The starting design is a 63-residue minibinder that lays two helices against a helix-turn-helix domain-containing protein from Dermacoccus.

Target sequence: MAGLSNEQQENVWALWAKGESIRLIARTIGASQTPVRTLLRRHGGVKPPPRARNRRHLSLSEREEISRGLAAGLSCRVIAARLGRHHTSISREVAR

Starting binder: PVTVKSLQRRFQRIAERVVDFEDDLMEMDEEQGNEEAGDLADEIKERMMEIMDIAINFFERNA

The binder's first helix meets target W16 and the turn after it through Q8 and Q12, while K5 forms a salt bridge with target E20. On the second helix, I56 rests against target W16, L40 and R41, and D53 and E60 pair with target R41 and R37 respectively. All structures and effects here come from computational prediction, and none has been confirmed by experiment.

The first design makes the replacement A63I at the binder's tip, where alanine grazes target S21. It is a much poorer predicted binder. The model cannot place it reliably, and so faint an original contact does not explain the drop.

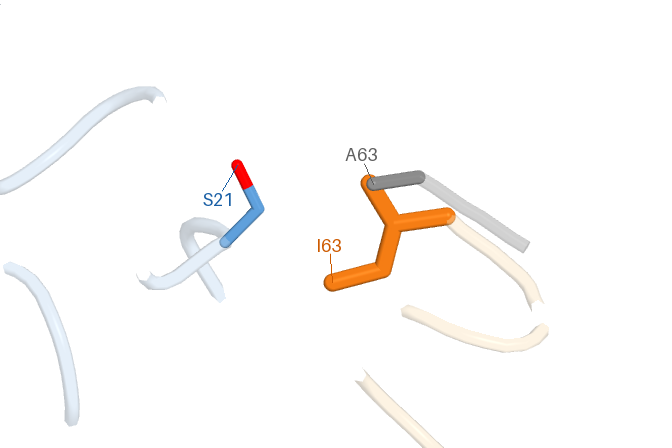
A63I beside target S21, with the old side chain gray, the new one orange and the target blue. These views use one predicted model apiece and draw its polar contacts as dashes; only those that persist from model to model count as bonds in the text.

D29G and I56L come together. Binder D29 has no stable partner, while I56 lies against target W16, L40 and R41. The pair gives a poorer predicted binder with an uncertain placement. Glycine may weaken the first helix, though neither replacement is tested alone.

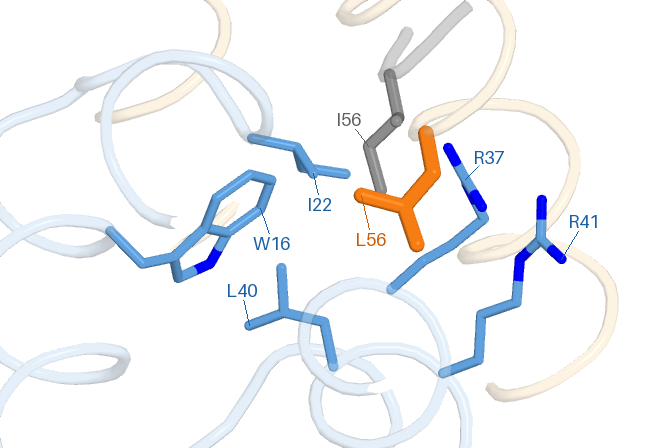
I56L among target W16, I22, R37, L40 and R41.

E22L replaces a first-helix glutamate that hydrogen-bonds to target H43. Predicted binding is poorer, and no clear pose emerges. A leucine side chain cannot make that bond, which is a plausible cause.

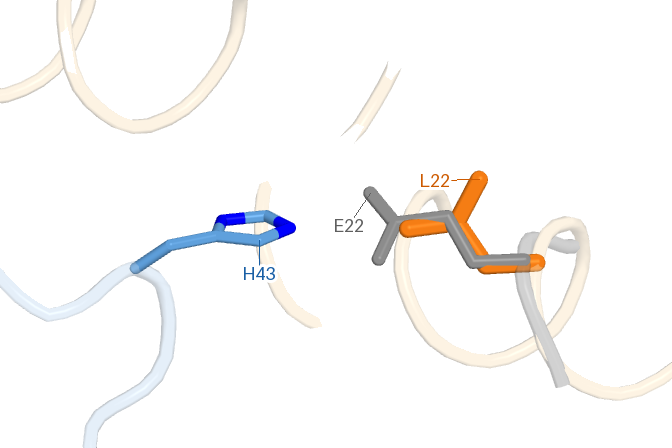
E22L laid onto the earlier pose, near target H43.

E60K reverses the charge that pairs with target R37. The result is about as good a predicted binder as the start, which remains the working design. The binder docks differently, with K60 brushing target G19, so this tie says little about the salt bridge's value in the original pose.

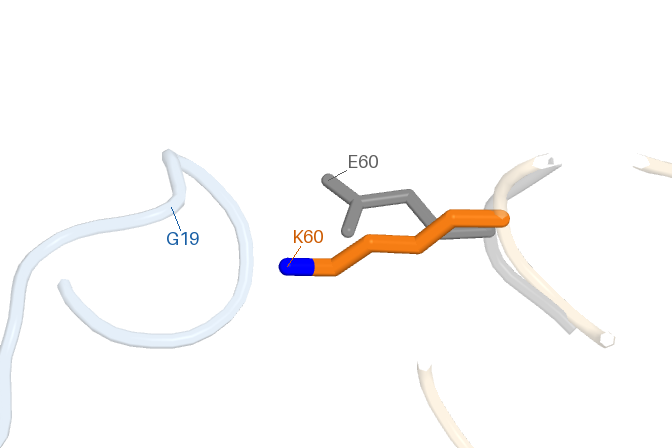
E60K and target G19, with the old binder laid onto the new pose.

D29R puts arginine in place of a first-helix aspartate that makes no lasting target contact. This is a poorer predicted binder, without a dependable pose. Repulsion from the nearby target arginines R51, R53 and R55 may be responsible.

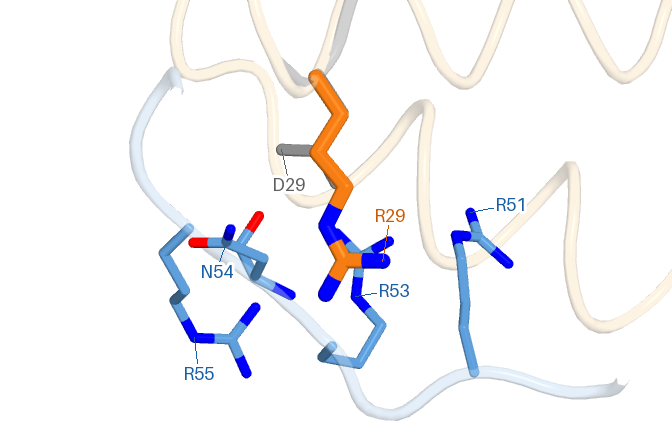
D29R laid onto the earlier pose, near target R51, R53, N54 and R55.

The next design combines Q12M and E35P. Binder Q12 touches target W13, W16 and A17 and hydrogen-bonds to W16, whereas E35 has no regular contact. Predicted binding falls, and the docking becomes uncertain. Either the loss of glutamine's hydrogen bond or a proline in the second helix could account for it.

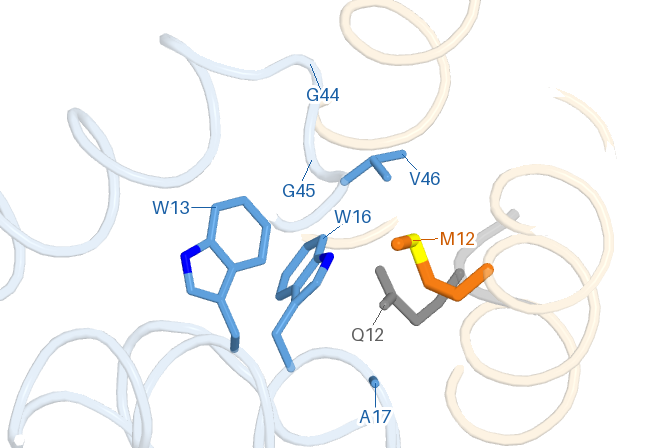
Q12M with target W13, W16, A17 and G44 to V46.

E30D shortens a side chain that only skims target R56. It makes a poorer predicted binder, which the model cannot seat with confidence. The shorter reach may matter, but the contacts offer no firm explanation.

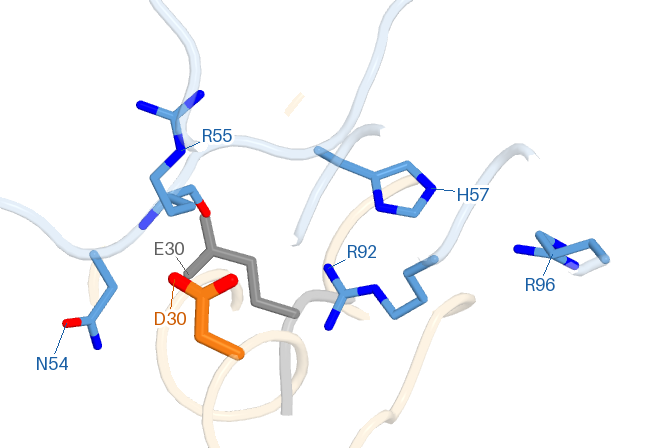
E30D near target N54, R55, H57, R92 and R96.

Q12D swaps the glutamine against target W13, W16 and A17 for a short acid. The design is a far poorer predicted binder and has no reliable pose. Burying a charge against this largely nonpolar patch is probably costly, and aspartate is also a weak helix former.

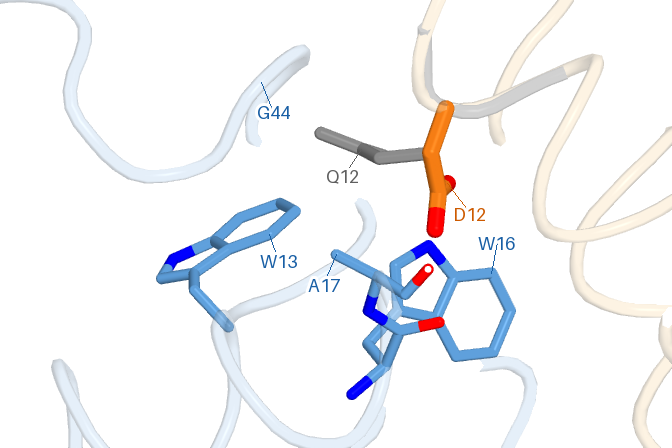
Q12D laid onto the earlier pose, with target W13, W16, A17 and G44.

M49K and M52F change two methionines on the second helix. M49 lightly touches target R41 and H43, and M52 leans on H43. Together they give a better predicted binder, which becomes the working design. The pose shifts, and F52 nestles among target W16, L40, R41, G44 and G45, while K49 stays peripheral. Binder V19 moves from target H43 to V46 and binder I56 gains target I22, although binder Q12 and M48 lose some packing. The ring filling this hollow is the likelier cause, but K49 may contribute.

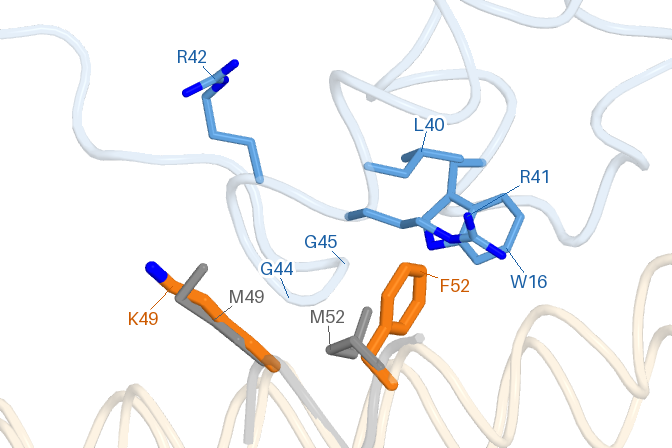
M52F and M49K with target W16, L40, R41, R42, G44 and G45, the old binder laid onto the new pose.

E27R and A63L alter a residue with no steady partner and the terminal alanine beside target S21. The result is a poorer predicted binder than the working design. The pose moves, L63 settles against target S21, and R27 still finds no partner. As with A63I, bulk at the tip may be unhelpful, though the charge reversal clouds that reading.

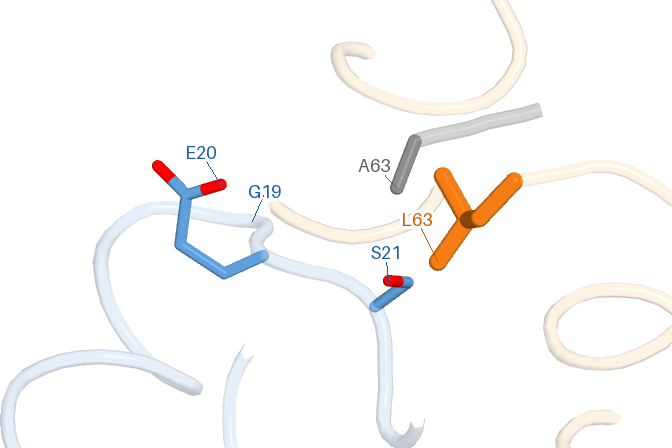
A63L near target G19, E20 and S21.

D23E lengthens an acid that grazes target R56, and F52L replaces the ring between target W16 and the G44–G45 loop. Predicted binding is much poorer, with no trustworthy placement. Leucine probably cannot match the ring's broad, flat surface, although D23E may share the blame.

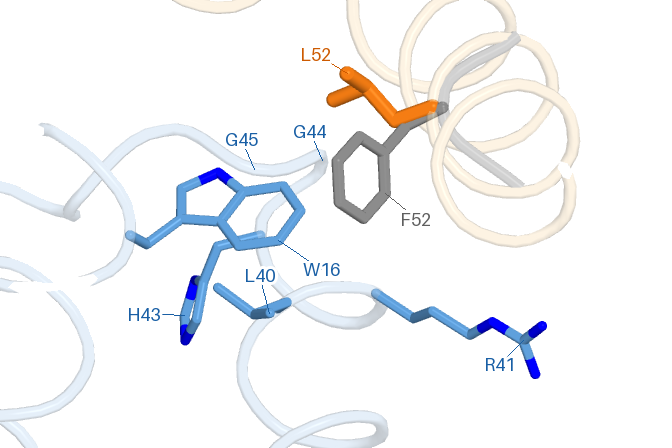
F52L laid onto the earlier pose, with target W16, L40, R41 and H43 to G45.

K45R exchanges one positive residue for another at a binder position with no consistent contact. Predicted binding is essentially unchanged, and the replacement is not kept. R45 just reaches target H43. Elsewhere, a salt bridge from binder D29 to target R56 appears and some packing is traded, to no evident benefit.

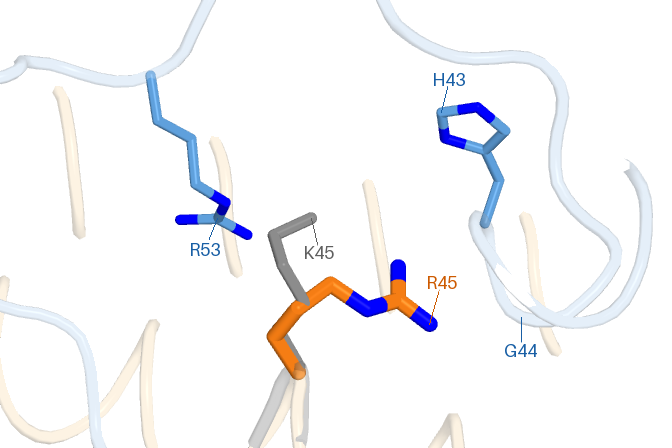
K45R near target H43, G44 and R53, with the old binder laid onto the new pose.

F52A removes the ring that contacts target W16, L40, R41, G44 and G45. This design is a poorer predicted binder. Alanine reaches only target G44, and new packing by binder A15, I56 and F59 in the shifted pose apparently cannot compensate. Because this replacement stands alone, it supports a role for the ring itself.

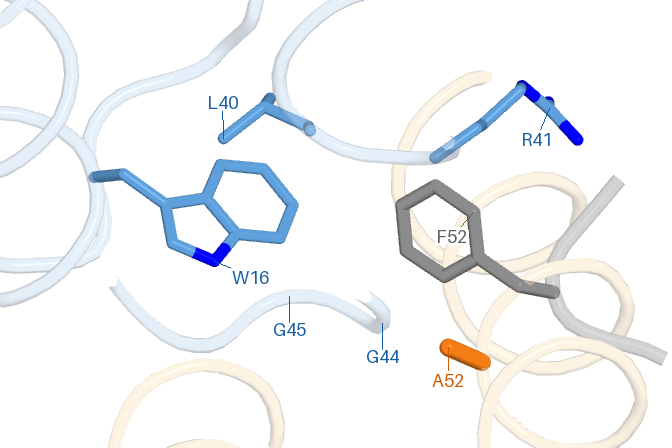
F52A among target W16, L40, R41, G44 and G45.

F59Y is paired with E60K. Binder F59 brushes target W16, while E60 lies against target I22 and forms its salt bridge with R37. A poorer predicted binder results. The pose shifts, Y59 has no stable contact, and K60 sits close to the like charge of target R37. Repulsion is a reasonable suspect, even though binder D53 takes up a bridge to that arginine.

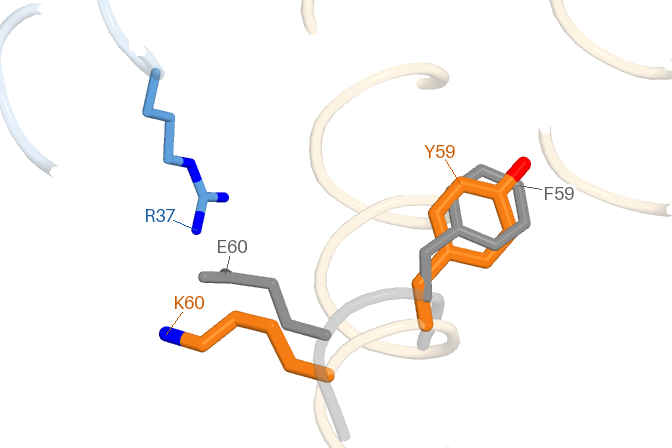
E60K and F59Y with target R37, the old binder laid onto the new pose.

Q12Y replaces a glutamine that now only skims target W16 and G45. It yields a better predicted binder and joins M49K and M52F in the working design. In an adjusted pose, Y12 packs against target W13, W16, A17, G45 and V46 and hydrogen-bonds to the backbone of K47. Binder A15 and V19 also pick up target V46 and P49 respectively. Tyrosine seems to suit the site because it offers both a ring for the nonpolar surface and a polar tip for the loop, a combination methionine and aspartate lack.

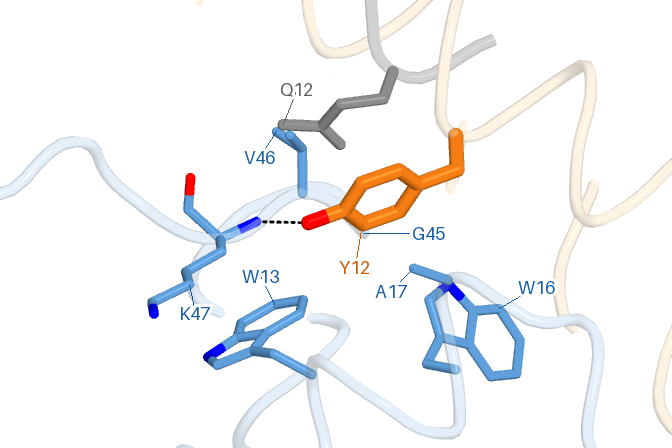
Q12Y with target W13, W16, A17, G45, V46 and K47.

F52M restores the original methionine in the hollow lined by target W16, L40, R41, G44 and G45. It is a far poorer predicted binder than the new working design, and its pose is unresolved. Even with binder Y12 present, a flexible chain appears to be no substitute for the ring.

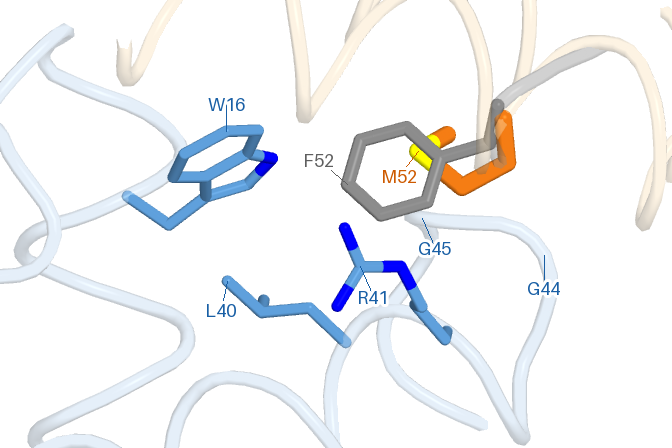
F52M among target W16, L40, R41, G44 and G45.

M26D and K49E introduce two acids. Binder M26 rests on target R56, and K49 lightly contacts target R41, R42 and G44. Predicted binding drops sharply, leaving no credible pose. Lost methionine packing could be the reason, but the two effects cannot be separated. Nearby arginines evidently do not guarantee that acids will help.

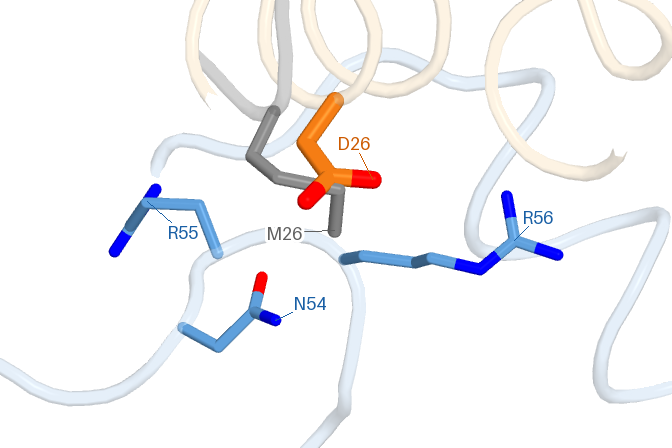
M26D near target N54, R55 and R56.

E60R replaces the glutamate that touches target I22 and pairs with R37. This is a much poorer predicted binder, with no well-defined placement. It probably trades attraction for repulsion in this arrangement; the earlier tie for E60K came with a different docking.

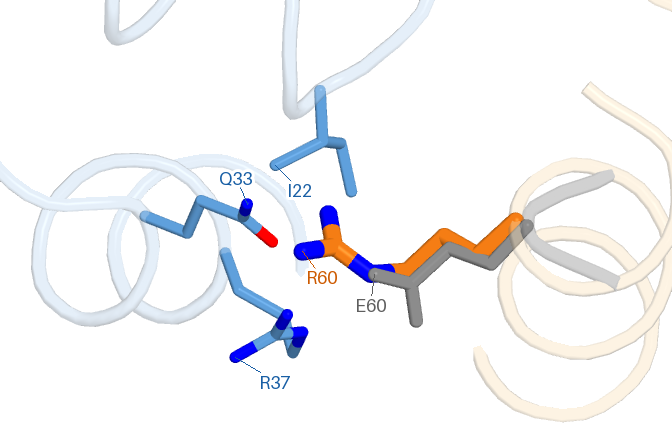
E60R laid onto the earlier pose, with target I22, Q33 and R37.

F21L and I56L change a residue with no persistent target contact and one that sits against target I22 and R41. The design is a better predicted binder, and both replacements are kept. L21 still has no partner, while L56 retains both contacts and adds target W16. Leucine's different branching may fit better here, but F21L could act indirectly. I56L also appeared in the poorer design with D29G, so its company seems to matter.

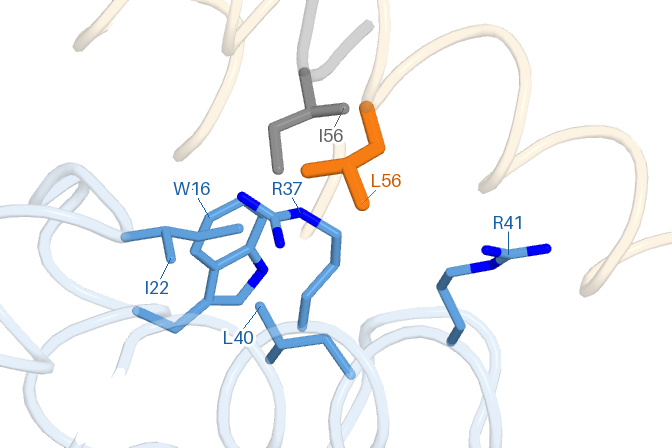
I56L with target W16, I22, R37, L40 and R41.

That design is the best overall. It carries Q12Y, F21L, M49K, M52F and I56L, and it is a far better predicted binder than the start, with a confidently modelled interface.

Final binder: PVTVKSLQRRFYRIAERVVDLEDDLMEMDEEQGNEEAGDLADEIKERMKEIFDIALNFFERNA

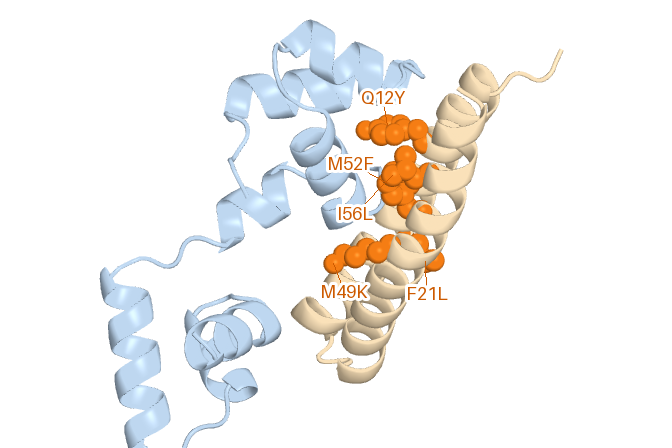
The final complex, with the target pale blue, the binder pale orange and the side chains that differ from the start as orange spheres.

The predictions favor a binder that surrounds target W16 and engages the loop from G44 to K47. The clearest preferences are phenylalanine at binder position 52, filling the hollow beside target L40 and R41, and tyrosine at 12, combining packing with a backbone hydrogen bond. Binder L56 and F59 add nonpolar cover for target W16, while A15 and V19 meet target V46.

Around that core, the favored design keeps binder E60 and D53 opposite target R37 and R41, binder K5 opposite target E20, and binder Q8 bonded to the target backbone. The predictions argue against nonaromatic residues at 52, a short acid at 12, and positive charge at 29 or, in this pose, at 60. They also discourage E22L, E30D and a bulky residue at 63, though the reasons there are less clear.